# Nanobody design against an Acinetobacter Sel1 repeat protein

Target, a Sel1 repeat protein from Acinetobacter: MLVHILNRFLGSSNSDRFKADSEASYERSRANDFEQRAAQHLHDSHSSHFEDHETRNAMWYYLRAALRGDQEAQYKMGLSYLNGQLGLDRNYSQAEKWLAQAAHQGHLQAKEELNKAYNNLAFS

Starting nanobody, numbered sequentially along the chain: QVQLQESGGGLVQAGGSLRLSCKASGIIFSEALFTWYRQAPGKERELVALIYDEDTALTVDSVKGRFTISRDNVQNTVYLEMNNLKPEDTAVYYCNADDLETSVEYWGQGTQVTVSS

This is the structural model for those sequences.
């Protein structure tokens, strides 16, 4: 009985965190690939459909990585809500939420964006 | 075990409304990302809406302004409120839950929505 409890505790604490970090890294890489393809299609004048698929896929993968705790993806989501990117409508409440999470993990650019936004009262 | 049970589908006239429900059990409801997908005959399954919490909810452009996703943490249920339904909304609607700690996805059995003109 004690061994069963310990195995569950040890397995969930290390194994789950490592898998979550690995999955977030993969998702951020996929999001970046889709975002690069969306940017390429804008320059190639095949723009009518790229926003429906590639931008949406980039947003979807960045959001999943951010929800797993990836600070770079959290920063990206925060900027995207702040500036209306990745097909998102501008949303200062969401931008603050994501930037604050990234900043809490030590993300320097997220801290800078929060300081600028608070000085300009963008999050009120 | 994790179970997702969709309900609320059916036949409705164009312009009508339906409310789909996805009741989840066996999962930590507050820690899962929930997504509604739909699949029309002969077409690929497509994302419709997702929700993580009350502040993190998105719908795709084709249903924006007509569909609303929400969650009830007391009832462990995710809802898709569908208004101003069109024949092109006809599909089987699937609830998906992603346990973000384990990266395991779970699927419901689907519920049919049929919109007649």
């Amino acid at each position: 009985m004690l061994v069963h409890i310990l195995n569950r505790f040890l397995g969930s604490s290390n194994s789950d965190r490592f898998k979550a970090d690995s999955e977030a890294s993969y998702e951020r890489s996929r999001a970046n690939d889709f975002e690069q393809r969306a940017a390429q299609h804008l320059h190639d004048s095949h723009s009518s459909h790229f926003e429906d698929h590639e931008t949406r896929n980039a947003m979807w993968y960045y959001l999943r990585a951010a929800l797993r705790g990836d600070q770079e993806a959290q920063y990206k989501m925060g900027l995207s809500y702040l500036n209306g990117q990745l097909g998102l409508d501008r949303n200062y409440s969401q931008a603050e939420k994501w930037l604050a999470q990234a900043a809490h993990q030590g993300h320097l650019q997220a801290k800078e964006e929060l300081n600028k936004a608070y000085n300009n009262l963008a999050f009120s | 075990q994790v179970q997702l049970q969709e309900s609320g589908g059916g036949l409705v006239q164009a312009g009508g409304s339906l409310r789909l429900s996805c009741k989840a059990s066996g999962i930590i409801f507050s820690e899962a990302l929930f997504t509604w997908y739909r699949q029309a005959p002969g077409k690929e399954r497509e994302l419709v809406a997702l929700i993580y919490d009350e502040d993190t909810a998105l719908t795709v452009d084709s249903v924006k302004g007509r569909f609303t996703i929400s969650r009830d943490n007391v009832q462990n249920t995710v809802y898709l409120e569908m208004n101003n339904l069109k024949p092109e909304d006809t599909a089987v609607y699937y609830c998906n839950a992603d346990d973000l700690e384990t990266s395991v996805e779970y699927w419901g059995q689907g519920t049919q929505v049929t919109v007649s003109s």

All structures and effects on binding were predicted by computation, and none was measured in an experiment.

## Candidate 1: L33I and L50M

The pair L33I in CDR1 and L50M in CDR2 was predicted to be neutral, so the starting nanobody remained the parent sequence. Ile33 kept leucine's contact with target Leu67 but lost target Arg64, while Met50 lay against target Trp60 and Leu63 as leucine had. Binder Asp61 gained a salt bridge to target Arg56, and binder Thr102 lost a backbone hydrogen bond to target Lys19. Both positions stayed hydrophobic, which may explain the tolerance.

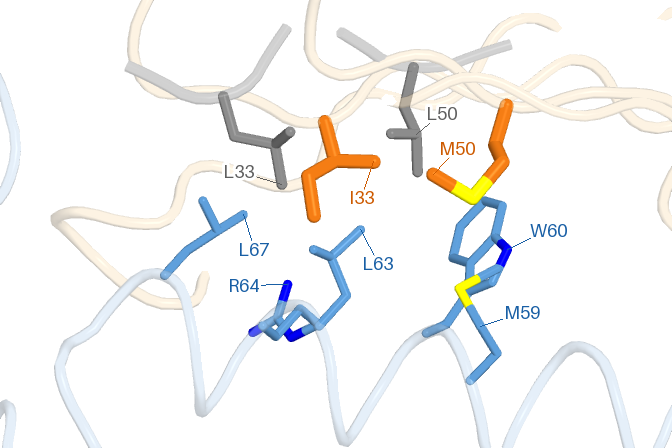
L50M and L33I near target Trp60, Leu63, Arg64 and Leu67, with old side chains in gray, new ones in orange and target residues in blue. Here and below, any dashes link polar atoms that lie close in one sampled model; a bond that most other predictions lack is treated as absent in the text.

## Candidate 2: E31R and L58F

Together, E31R in CDR1 and L58F in CDR2 were predicted to stabilize the complex, and both were carried forward. Neither residue at position 31 made a lasting target contact. Phe58 retained leucine's contact with target Met59 and also reached target Leu88. The pose shifted, and binder Thr102 lost its backbone hydrogen bond to target Lys19. The larger ring plausibly covered more hydrophobic surface, but the two mutations' contributions could not be separated.

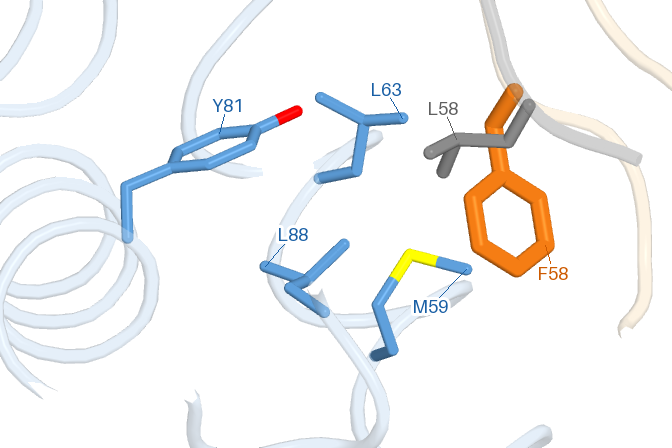
L58F beside target Met59, Leu63, Tyr81 and Leu88.

## Candidate 3: L50R and S103V

Combining L50R in CDR2 with S103V in CDR3 was predicted to be deleterious, and the pair was dropped. Arg50 still met target Trp60, but lost target Leu63 and brought a positive charge near target Arg64. Val103 exchanged serine's hydrogen bond to target Arg68 for added packing against target Lys19 and Ala20. As the nanobody moved, its Leu47 left target Trp60, and its Phe58 went from target Met59 and Leu88 to that tryptophan. Charge repulsion at a hydrophobic site was one possible cause.

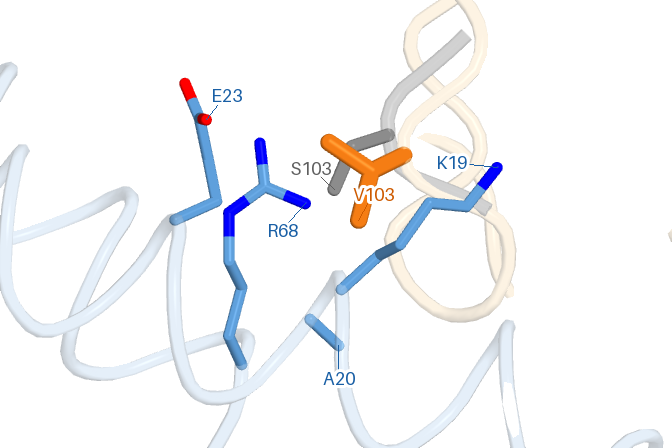
S103V with target Lys19, Ala20, Glu23 and Arg68.

## Candidate 4: E101P

The CDR3 mutation E101P was predicted to be beneficial and joined the parent sequence. Glu101 had formed a hydrogen bond to target Ser12, whereas proline only grazed target Asp16, Arg17 and Ala20. The pose changed, bringing binder framework residue Val60 against target Trp60. With so little direct contact, proline may have helped by stiffening the loop or by removing a negative charge, which in the starting design had sat near target Asp16.

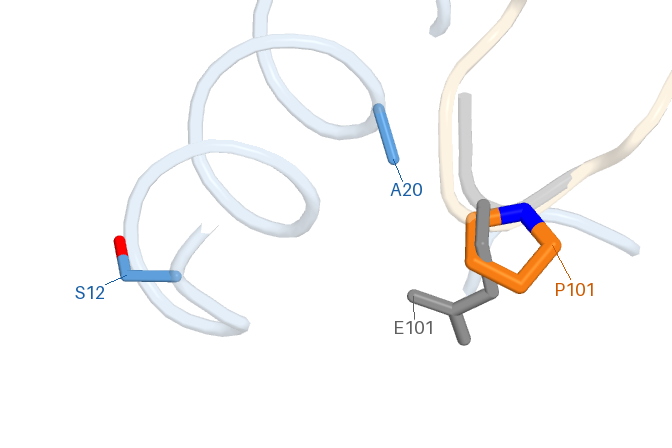
E101P near target Ser12 and Ala20.

## Candidate 5: T56I

A neutral effect was predicted for T56I in CDR2, and threonine was retained. Isoleucine preserved the contact with target Leu63 and extended to target Trp98. A larger nonpolar side chain suited those neighbours chemically, but the extra contact brought no evident advantage.

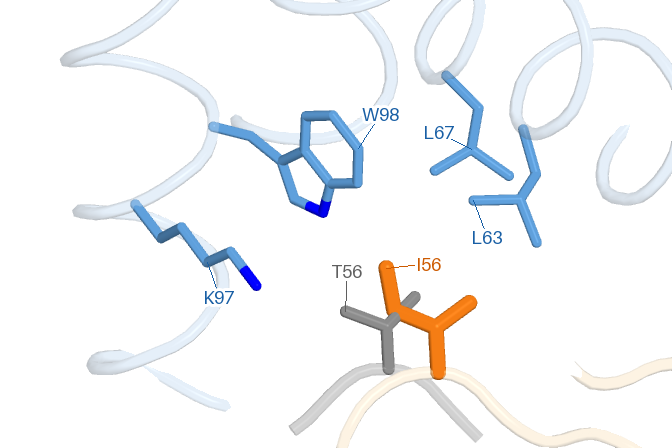
T56I among target Leu63, Leu67, Lys97 and Trp98.

## Candidate 6: D53Y and L100Q

D53Y in CDR2 and L100Q in CDR3 were jointly predicted to destabilize the complex, and neither was kept. Asp53 had only brushed target Lys97, while Tyr53 rested against target His4 and Leu67 and hydrogen-bonded to target Arg8 and Gln101. Gln100 kept target Leu67 but lost leucine's packing and backbone hydrogen bond with target Arg68.

In the altered pose, binder Leu47 reached target Arg56, binder Tyr52 reached target Leu63, and binder Val60 left target Trp60. Losing the hold on target Arg68 may have outweighed the gains, although neither mutation was examined alone.

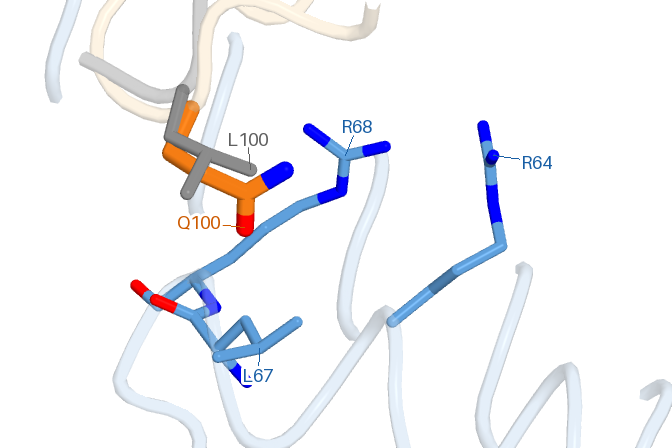
L100Q next to target Arg64, Leu67 and Arg68.

## Candidate 7: T102D

T102D in CDR3 was predicted to be strongly deleterious and was rejected. Threonine had rested against target Asp16. Aspartate stayed in contact with it, placing two negative charges side by side, and in the shifted pose binder Ser103 lost its packing against target Glu23. Repulsion between the carboxylates was the likeliest explanation.

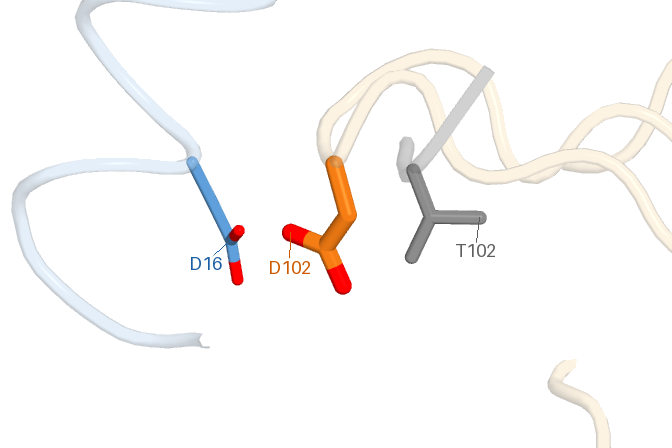
T102D beside target Asp16.

## Candidate 8: S103V

On its own, S103V in CDR3 was predicted to stabilize the complex, and it entered the parent sequence. Serine had contacted target Glu23 and hydrogen-bonded to target Arg68. Valine gave up that bond but lay across target Lys19, Ala20 and Glu23.

Even charged residues offer nonpolar carbon along their side chains, and covering this helical surface was apparently worth more than the hydrogen bond. The result pointed to L50R as the liability in candidate 3, though that candidate had also lacked Pro101.

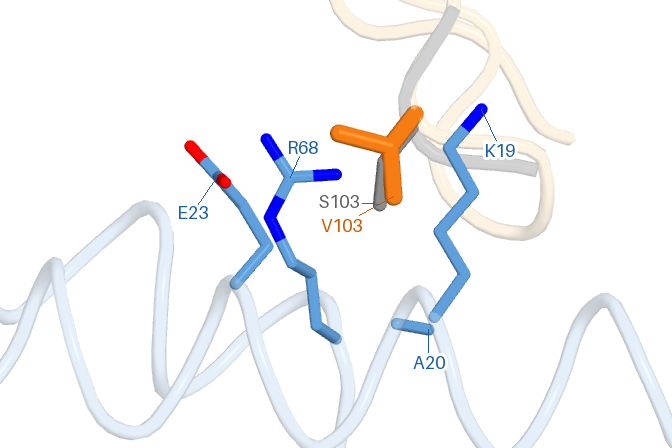
S103V alongside target Lys19, Ala20, Glu23 and Arg68.

## Candidate 9: T56I

With Val103 in the binder, the CDR2 mutation T56I was again predicted to be neutral and was not adopted. Isoleucine once more added target Trp98 to the existing contact with target Leu63, and binder Pro101 picked up target Phe9. In two backgrounds, therefore, more contact at position 56 had not meant better predicted binding.

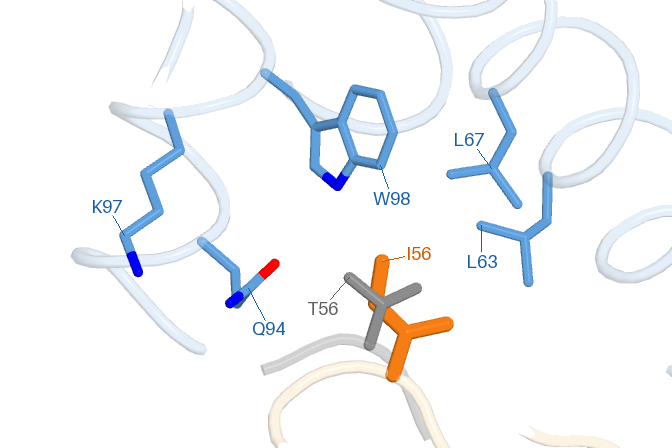
T56I with target Leu63, Leu67, Gln94, Lys97 and Trp98.

## Candidate 10: L50V and D98Y

Pairing L50V in CDR2 with D98Y in CDR3 was predicted to destabilize the complex severely, leaving the parent sequence unchanged. Leu50 had contacted target Trp60 and Leu63, and Asp98 had formed salt bridges with target Arg64 and Arg68. The candidate could not be placed reliably on the target, so its new contacts were unknown. Tyrosine cannot form those salt bridges and valine has less reach than leucine, so either change could have contributed.

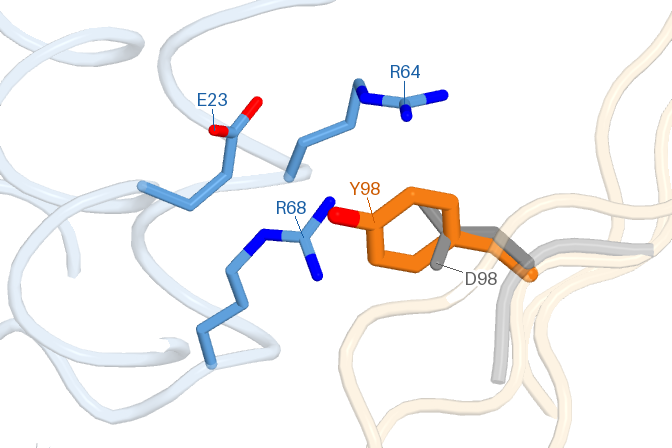
D98Y near target Glu23, Arg64 and Arg68, with the candidate superimposed on the earlier design's pose.

## Candidate 11: A57I

For A57I in CDR2 the prediction was neutral, and alanine stayed. Neither side chain engaged the target consistently, which probably explained why the added bulk mattered little. Elsewhere, binder Asp98 gained packing against target Arg64, and binder Leu50 lost contact with target Trp60.

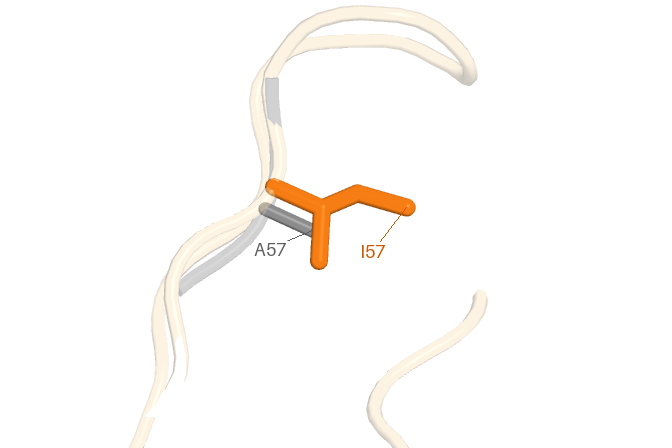
A57I, with no target residue close enough to be drawn.

## Candidate 12: F58G

F58G in CDR2 was predicted to be deleterious, so phenylalanine was kept. The ring had rested on target Met59, whereas glycine made only a glancing contact with target Trp60. Binder Pro101 gained target Phe9. Removing the side chain probably cost hydrophobic burial, and glycine may also have loosened the backbone.

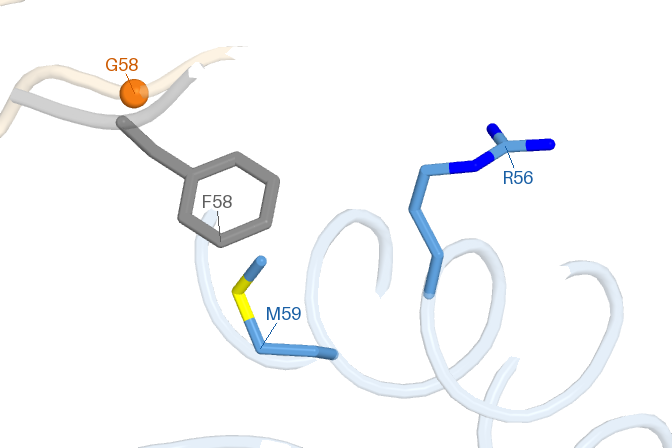
F58G near target Arg56 and Met59.

## Candidate 13: Y52E

The CDR2 mutation Y52E was predicted to destabilize the complex and was discarded. Glutamate maintained tyrosine's contact with target Leu67 and added packing and a salt bridge with target Arg8. Binder Arg31, Leu33 and Pro101 also gained target Arg8, Trp60 and Phe9, respectively. These gains did not explain the outcome. Possibly a carboxylate, which is costly to strip of water, suited the surface of target Leu67 less well than an aromatic ring.

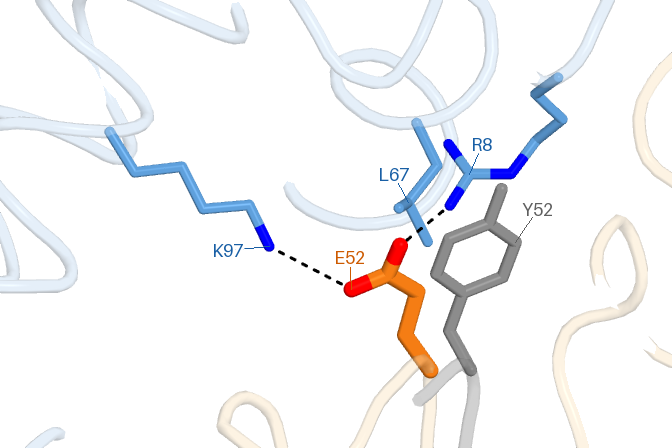
Y52E with target Arg8, Leu67 and Lys97.

## Candidate 14: P101E

The reversion P101E in CDR3 was predicted to be deleterious, and proline remained. Glutamate replaced proline's faint contacts at target Asp16 and Ala20 with packing against target Ser12, while binder Leu47 lost target Trp60. This agreed with candidate 4, but still did not distinguish loop rigidity from charge as the reason.

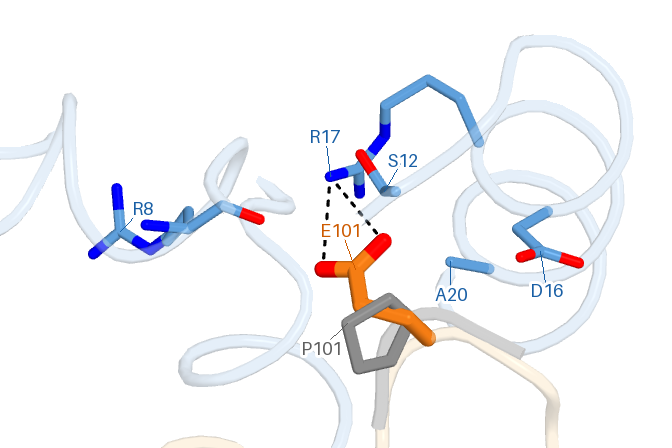
P101E among target Arg8, Ser12, Asp16, Arg17 and Ala20.

## Candidate 15: L33T and F58L

L33T in CDR1, combined with the reversion F58L in CDR2, was predicted to destabilize the complex, and both were set aside. Leu33 had lain against target Arg64 and Leu67, but threonine only skimmed the latter. Leu58 still contacted target Met59. Binder Thr56 lost target Leu63, binder Leu100 lost its backbone hydrogen bond to target Arg68, and binder Pro101 gained target Phe9. The smaller, polar residue at position 33 was a plausible cause, although losing the ring at 58 could also have mattered.

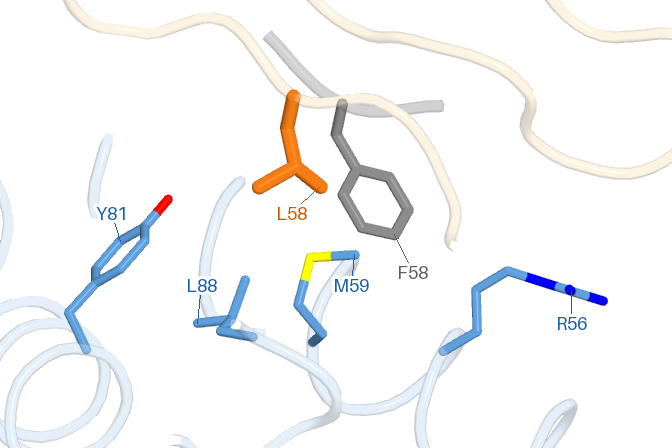
F58L beside target Arg56, Met59, Tyr81 and Leu88.

## Candidate 16: T35I and L50D

The combination of T35I in CDR1 and L50D in CDR2 was predicted to be highly deleterious and was not retained. Ile35 settled against target Trp60, which threonine had scarcely reached. Asp50 kept contact with that tryptophan, hydrogen-bonded to it and formed a salt bridge with target Arg56, but lost target Leu63.

The nanobody shifted, its Thr56 also leaving target Leu63 as its Asp55 packed against target Gln94. The new polar bonds may not have repaid the cost of burying a charge on a hydrophobic patch, though a role for T35I could not be excluded.

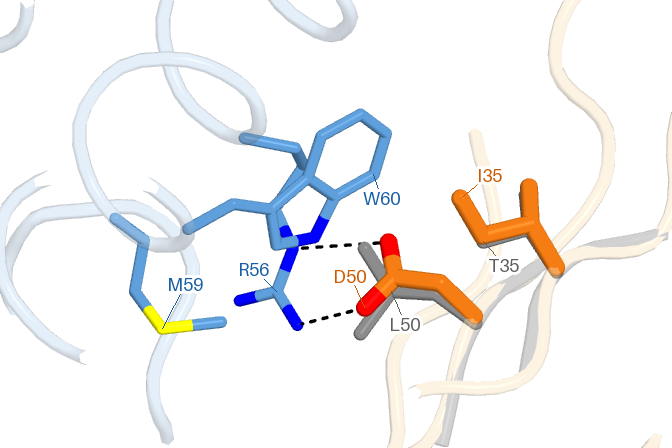
L50D and T35I near target Arg56, Met59 and Trp60, with the old binder superimposed on the new pose.

## Candidate 17: D98Y

As a single mutation, D98Y in CDR3 was predicted to destabilize the complex greatly, so aspartate was preserved. Despite lying near target Glu27, Asp98 had formed salt bridges to target Arg64 and Arg68. Tyrosine hydrogen-bonded to all three and packed against both arginines, but carried no charge. Binder Glu105 also lost its salt bridge to target Arg64.

Neutral contacts were apparently a poor substitute for this charge network. D98Y could thus have accounted for the outcome of candidate 10, leaving the effect of L50V unknown.

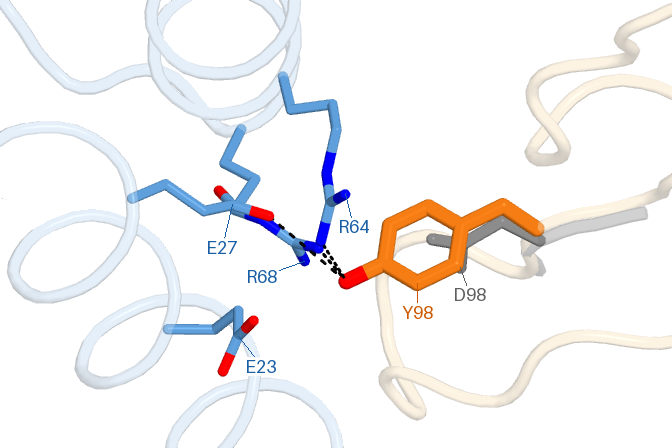
D98Y with target Glu23, Glu27, Arg64 and Arg68.

## Candidate 18: L33V

L33V in CDR1 was predicted to be deleterious, and the parent sequence stood. Valine lost leucine's contact with target Arg64 and hardly reached target Leu67, while binder Pro101 gained target Phe9. Since valine is also nonpolar, side-chain length seemed to matter. That reading fitted the paired mutations, in which isoleucine had kept its packing against target Leu67 and the shorter threonine had not.

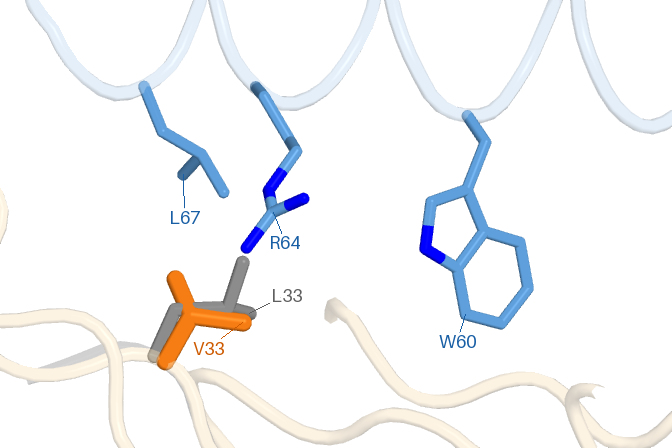
L33V near target Trp60, Arg64 and Leu67.

## The resulting design

The best design carried E31R, L58F, E101P and S103V. It was predicted to form a far more stable complex than the starting nanobody, and its interface was modelled with confidence.

Final sequence: QVQLQESGGGLVQAGGSLRLSCKASGIIFSRALFTWYRQAPGKERELVALIYDEDTAFTVDSVKGRFTISRDNVQNTVYLEMNNLKPEDTAVYYCNADDLPTVVEYWGQGTQVTVSS

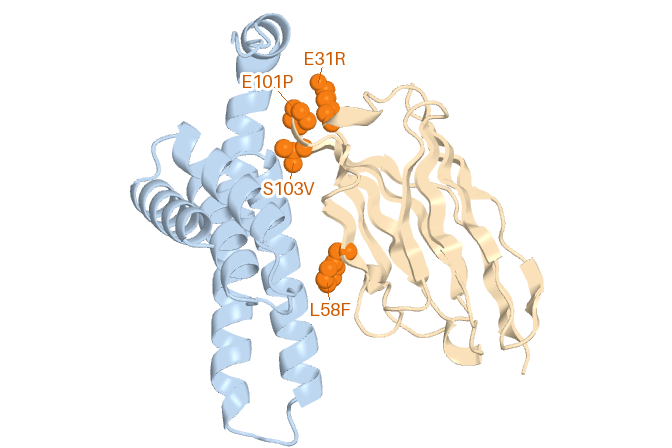
The whole final complex, with the target in pale blue, the binder in pale orange and the side chains that differ from the start as orange spheres.

## What the predictions favored

The predictions favored hydrophobic cover for the target's helical surface at Met59, Trp60, Leu63 and Leu67, supplied by binder Leu33, Leu47, Leu50, Tyr52, Thr56 and Phe58. Position 33 appeared to need the reach of leucine or isoleucine, and position 50 a nonpolar residue such as leucine or methionine. Tyrosine was preferred to glutamate at 52, and phenylalanine to glycine at 58.

Beside that patch, they favored acidic partners for target Arg64 and Arg68. Binder Asp98 bridged both, supported by binder Glu105 at the first arginine and by the packing and backbone hydrogen bond of binder Leu100 at the second. Further along CDR3, uncharged residues fared best: proline at 101, threonine at 102 and valine at 103. Binder Asp55 hydrogen-bonded through the backbone to target Gln94, binder Val60 contacted target Arg56, and binder Lys64 paired with target Asp89, but none of these positions was varied.

The clearest changes to avoid were replacing binder Asp98 with a neutral aromatic residue and placing an acid next to target Asp16. Short side chains at binder position 33 were also disfavored, as were either charge at 50 and glutamine at 100, although the evidence at those last two positions came only from paired mutations. Extra bulk at 56 or 57 offered no predicted benefit, and added contacts alone were an unreliable guide to predicted binding.